Designing a minibinder against a GIY-YIG domain-containing protein from Bacteroidota

Target sequence: MEYVVYILYSRRFDKTYVGCTSSIISRFHSHNTYATKGWTVRYRPWEVIHIAFFDTKPEALSKEKWFKTGAGRRHKDTLVQAFLKSN

Starting binder sequence: DEEAERLLRIAAAIQDVEKKVYGFDPKTDKPVKGVEDKEEAEVLISQANKLEKLVKKYLNSENEDIRELARNLLQVIRIARAILKDKKEEFSQ

The predicted pose of the binder on its target:
Amino acid sequence: MEYVVYILYSRRFDKTYVGCTSSIISRFHSHNTYATKGWTVRYRPWEVIHIAFFDTKPEALSKEKWFKTGAGRRHKDTLVQAFLKSN
Amino acid sequence: DEEAERLLRIAAAIQDVEKKVYGFDPKTDKPVKGVEDKEEAEVLISQANKLEKLVKKYLNSENEDIRELARNLLQVIRIARAILKDKKEEFSQ
């Protein structure tokens, strides 16, 4: 469980971000609090709406790419709707 | 360290709840049997409540990264519980 694929959602801008990190503890930190560059800063604040854990980097990268496919985008939309419903 | 490992085990249990909520295994990208009736939804809601209480213990950790993971896990389990409550109501109708 050393690799994490996560989905962030910006309610304010209706944007999603799919990320992957090998250091789950430190990486979640940066998108709302510490990141000073990149387009993700532009769409703050972000909420975590999904996390998935993997034992190997190839598995995590494959999952990250899957969210860019048609099936993955549909599932991502389901996760967004679930988040919006719970708020 | 032991605090991080303990929180990661809680995260794994939260992922198991999510599999049932969405009927989907995020590791395999395959459908799995989701929640099928009111009783199962109630069991999963109770499990989500217990997991939330466990995660909350980490909100005051001295480690900034542990606090951030705890906040993120709370958000994830709260979303899952909201869906379970909706499913429980649907099964009751």

All structures and effects described here come from structure prediction, and none was measured in a binding experiment.

1. Problem: Each mutant is built on the best design so far, called the template. In the starting binder, which the model cannot place reliably on the target, what does Ala12Ser in helix 1 do? Solution: Predicted binding is essentially unchanged, and the starting design remains the template. The mutant's placement is just as uncertain, so nothing can be said about what the added hydroxyl touches.

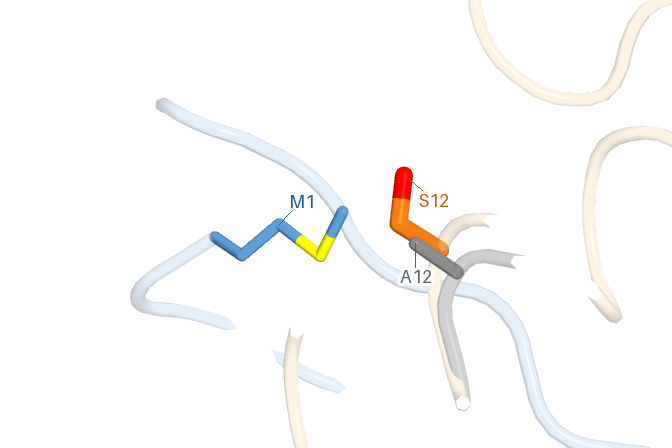
Ala12Ser near target Met1, with the old side chain in gray, the new one in orange and the target in blue. Dashes in these pictures mark polar contacts in a single prediction; the discussion ignores those that don't recur across predictions.

2. Problem: Glu18Ala in helix 1 is paired with Ile66Val in helix 3, neither original residue having dependable contacts. What follows from shortening both? Solution: Predicted affinity falls, and both mutations are dropped. There is still no trustworthy binding mode, so contacts cannot explain the decline or assign it to either mutation.

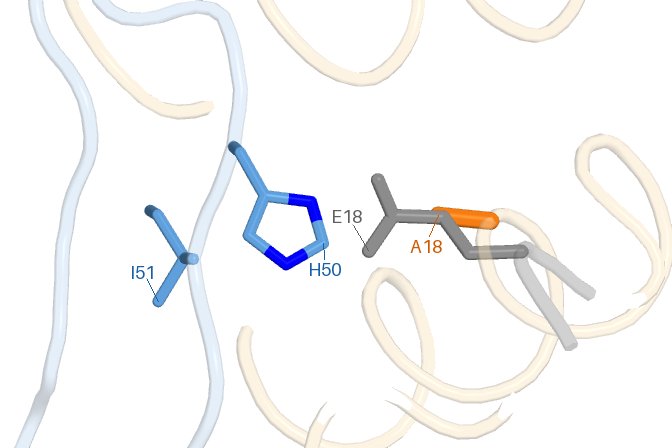
Glu18Ala with target His50 and Ile51.

3. Problem: The template still has no settled position on the target. How does it respond to Phe24Leu, in the loop after helix 1, together with Val76Ile in helix 3? Solution: Predicted binding is stronger, and this mutant becomes the template. A defined complex appears, with binder Leu24 against target Trp66 and His75, and binder Ile76 against target strand residues His50 and Ile51. These aliphatic side chains probably fit their patches better, though their separate contributions are unknown.

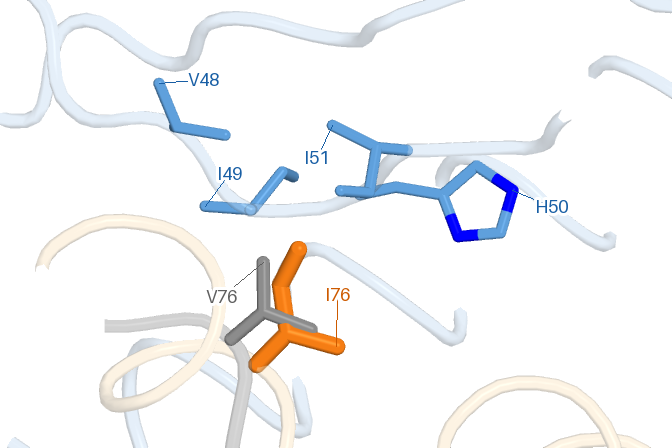
Val76Ile beside target Val48, Ile49, His50 and Ile51.

4. Problem: In binder helix 3, Asp65 rests on target Ile25 and Ser26, while Asp86 forms a salt bridge with target Lys85. What is the effect of Asp65Thr with Asp86Lys? Solution: The pair is computed to be unfavorable and is discarded. Thr65 retains only the Ile25 contact, and Lys86 merely grazes Lys85, although binder Tyr22 gains contact with target Ala82. Replacing a salt bridge with like charges is a plausible cause, but Thr65 may share the blame.

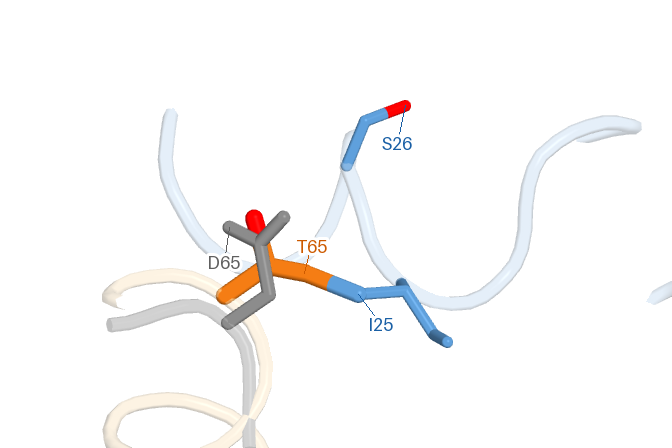
Asp65Thr with target Ile25 and Ser26.

5. Problem: Binder Tyr22, in helix 1, lies against His75, Thr78 and Leu79 of a target helix. How does Tyr22Arg fare? Solution: Predicted affinity is far lower, so the template stands. The model no longer finds a reliable complex. Arginine gives up the ring and brings positive charge toward a helix already bearing target Arg73, Arg74 and Lys76, which may make it a particularly poor match.

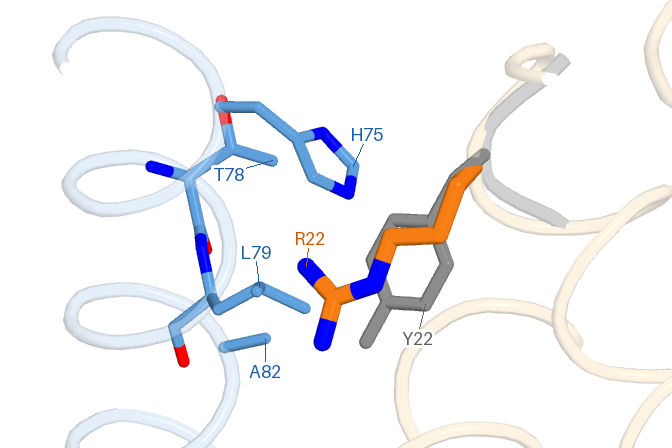
Tyr22Arg, overlaid on the template's pose, with target His75, Thr78, Leu79 and Ala82.

6. Problem: Binder Asp86 both touches target Lys85 and pairs with its charge. What happens with Asp86Trp alone? Solution: The mutation is predicted to be severely damaging and is rejected. The binder's placement becomes uncertain. A bulky, neutral indole cannot form the salt bridge, which suggests that this site needs a compact acid more than extra surface.

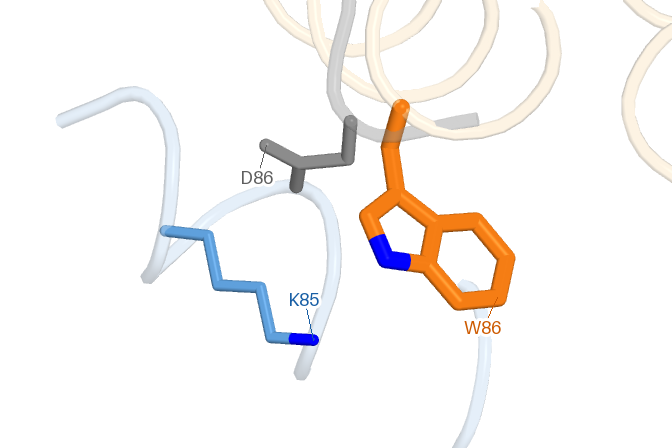
Asp86Trp next to target Lys85.

7. Problem: Binder Tyr22 contacts target His75, Thr78 and Leu79. Binder Gln75, in helix 3, touches target Phe83 and hydrogen-bonds to the backbone of target Val48. What do Tyr22Glu and Gln75Arg do together? Solution: Predicted affinity rises, and both mutations enter the template. Arg75 preserves the glutamine's interactions and adds contact and a salt bridge with target Glu47. Glu22 touches and hydrogen-bonds to target His75 but gives up Thr78 and Leu79, and the backbone of binder Pro26 loses its hydrogen bond to target Lys63. The new charge pair is an attractive explanation, though this mutant cannot separate the two mutations.

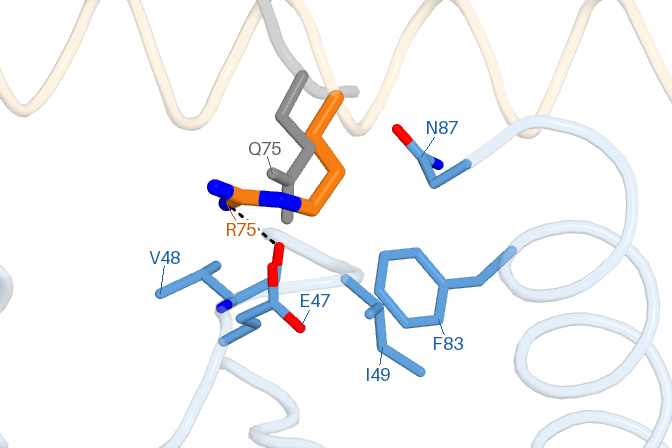
Gln75Arg among target Glu47, Val48, Ile49, Phe83 and Asn87.

8. Problem: Binder Arg75 engages target Glu47, Phe83 and the Val48 backbone, and binder Asp86 pairs with target Lys85. What comes of Arg75Phe plus Asp86Gln? Solution: Predicted binding is much weaker, and neither mutation is kept. No dependable arrangement of the two proteins remains. Both salt bridges become impossible, and the phenylalanine side chain cannot donate a hydrogen bond to Val48. Either mutation, or both, could be responsible.

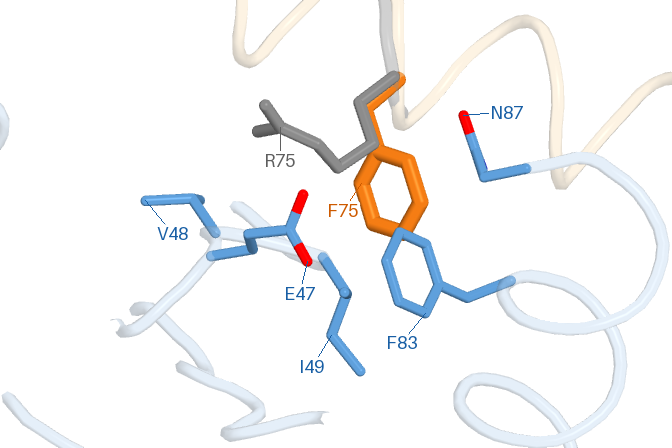
Arg75Phe, superimposed on the template's pose, with target Glu47, Val48, Ile49, Phe83 and Asn87.

9. Problem: Binder Ala82, in helix 3, makes only glancing contact with the target's own Ala82 and Ser86. How does Ala82Val change things? Solution: It is predicted to be advantageous, giving a new template. Valine sits against target Ala82, Lys85 and Ser86. Its additional methyl groups probably fill space that alanine left between the two helices.

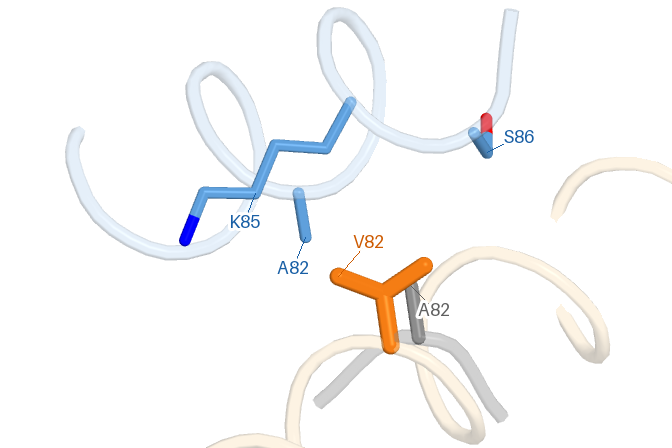
Binder Ala82Val facing target Ala82, Lys85 and Ser86.

10. Problem: Binder Glu18 just brushes target His50 and Ile51. What does the charge reversal Glu18Arg do? Solution: Predicted affinity is lower, and Glu18 stays. Arginine lies against His50 and hydrogen-bonds to it, so the contacts do not explain the result. The acid may help in less direct ways, which would also fit the earlier double mutant containing Glu18Ala.

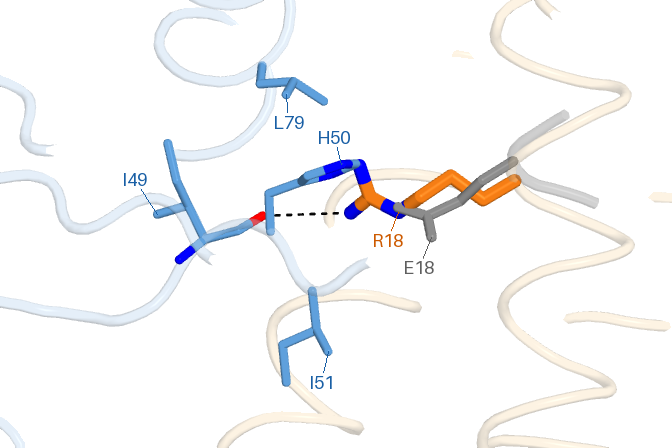
Glu18Arg with target Ile49, His50, Ile51 and Leu79.

11. Problem: Binder Glu68, in helix 3, touches His29 and Ser30 in a target loop. What is the result of Glu68Lys? Solution: The mutation is predicted to be tolerated, without enough benefit to replace the template. Lysine touches His29 and hydrogen-bonds to its backbone. Binder Gln15 and Asp65 gain contacts with target Ala52 and His29, respectively, while binder Asp29 leaves target Trp66. Charge at position 68 seems to matter little.

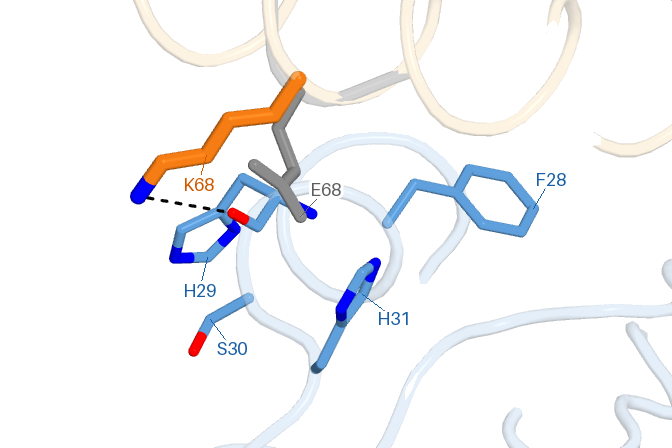
Glu68Lys beside target Phe28, His29, Ser30 and His31.

12. Problem: In the current template, binder Arg75 lies along target Glu47 and Phe83 and hydrogen-bonds to the Val48 backbone. How does Arg75Tyr compare? Solution: Predicted affinity falls sharply, and arginine is retained. The model cannot dock this mutant with any certainty. Glutamine and arginine both supported a defined complex, whereas neither aromatic mutant does, so the site probably needs a flexible donor that can reach the Val48 backbone.

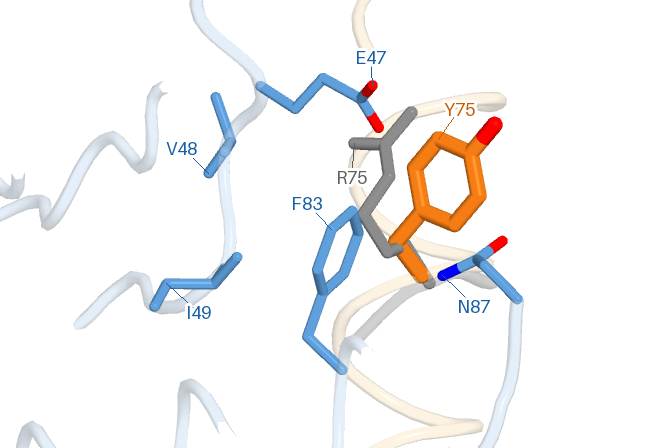
Arg75Tyr, laid over the template's pose, with target Glu47, Val48, Ile49, Phe83 and Asn87.

13. Problem: What happens when Glu68Tyr puts a ring where the binder's glutamate meets target His29 and Ser30? Solution: Predicted binding stays about level, and the template is unchanged. Tyrosine rests on target Phe28 and His29. Binder Leu8 gains target Phe53, and binder Asp65 gains target Ser26 and His29, but binder Leu69 loses target Phe28. The gains and losses may simply offset one another.

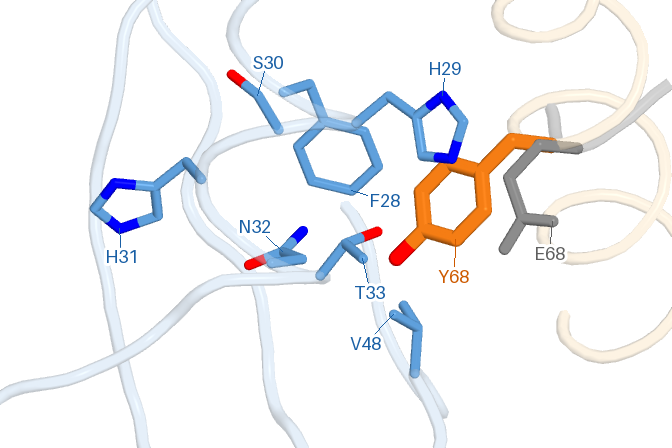
Glu68Tyr with target Phe28, His29, Ser30, His31, Asn32, Thr33 and Val48.

14. Problem: Glu68Ser places a small polar residue at that same binder position, where glutamate touches target His29 and Ser30. What is the effect? Solution: Predicted affinity hardly moves, so Glu68 remains. Serine touches His29 and hydrogen-bonds to the backbones of target Phe28 and His29. Binder Asn72 picks up Phe28, while binder Glu22 loses its hydrogen bond to target His75. With such different residues scoring alike, position 68 appears permissive.

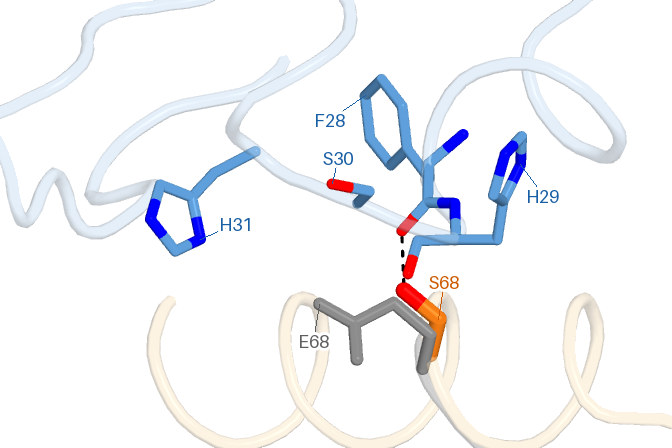
Glu68Ser near target Phe28, His29, Ser30 and His31.

15. Problem: Binder Asn72, in helix 3, sits against target Val48. What does lengthening it through Asn72Gln do? Solution: The change is predicted to be neutral and is not carried forward. Glutamine reaches target Ile51 as well as Val48, and binder Gln15 gains target Ala52. However, binder Glu22 loses its hydrogen bond to target His75, and binder Lys27 and Asp29 lose salt bridges to target Asp55 and Lys63, respectively. These losses may cancel the added packing.

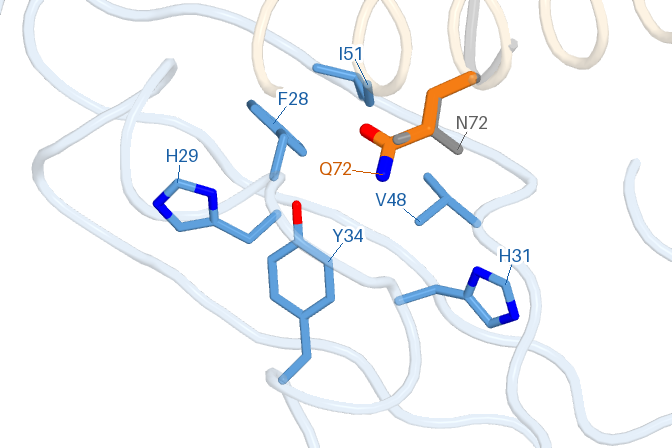
Asn72Gln with target Phe28, His29, His31, Tyr34, Val48 and Ile51.

16. Problem: Binder Glu22 touches and hydrogen-bonds to target His75. How does Glu22Tyr, which restores the starting residue, fare? Solution: It is computed to be favorable and joins the template. Tyrosine lies against target His75 and Leu79. Binder Leu24 regains target His75, and binder Pro26 recovers its backbone hydrogen bond to target Lys63, which binder Asp29 now also touches. Binder Ile83 loses target Thr78. The ring probably covers this patch better than glutamate, suggesting that Gln75Arg drove the gain in mutant 7.

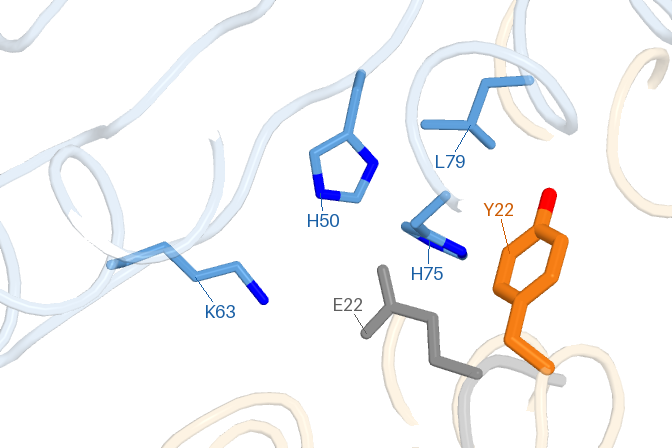
Glu22Tyr with target His50, Lys63, His75 and Leu79.

Mutant 16 is the best design overall. It differs from the start by Phe24Leu, Gln75Arg, Val76Ile and Ala82Val, its predicted binding is far stronger, and its interface is modelled with confidence.

Final binder sequence: DEEAERLLRIAAAIQDVEKKVYGLDPKTDKPVKGVEDKEEAEVLISQANKLEKLVKKYLNSENEDIRELARNLLRIIRIARVILKDKKEEFSQ

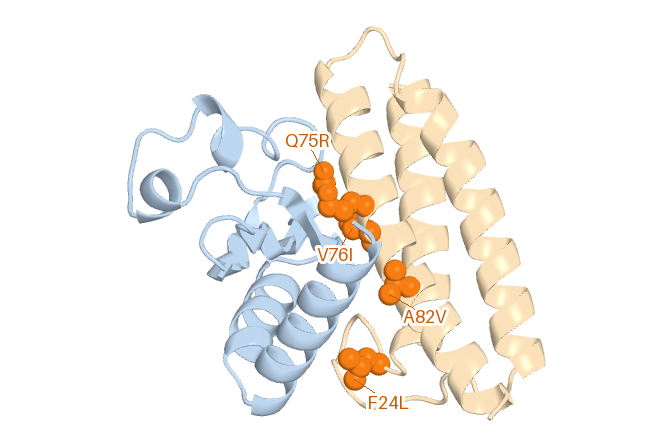
The final complex, with the target in pale blue, the binder in pale orange and side chains that differ from the start as orange spheres.

Against this target, the predictions favor a binder whose helix 3 spans the strand from Glu47 to Ile51 and the target's last helix. Binder position 75 is best served by arginine, which pairs with target Glu47, hydrogen-bonds to the Val48 backbone and rests on Phe83. Aliphatic residues suit the neighboring binder positions: Ile76 against target His50 and Ile51, and Val82 against target Ala82, Lys85 and Ser86. Binder Ile79, never varied, contacts target Ile49, Leu79 and Phe83. Binder position 86 favors aspartate, opposite target Lys85.

In binder helix 1 and the following loop, the predictions favor tyrosine at 22, covering target His75 and Leu79. Leucine at 24 meets target Trp66 and His75, although it was tested only alongside Ile76. Binder Pro26 and Asp29 engage target Lys63, and binder Ala11 and Gln15 meet target Phe53, but these were not varied. Binder position 68 accepts varied side chains, and 72 takes either amide.

The changes to avoid, by these predictions, are aromatic rings at binder position 75, loss of the acid at 86, and arginine at 18 or 22. A new hydrogen bond or extra contact does not by itself ensure higher predicted affinity.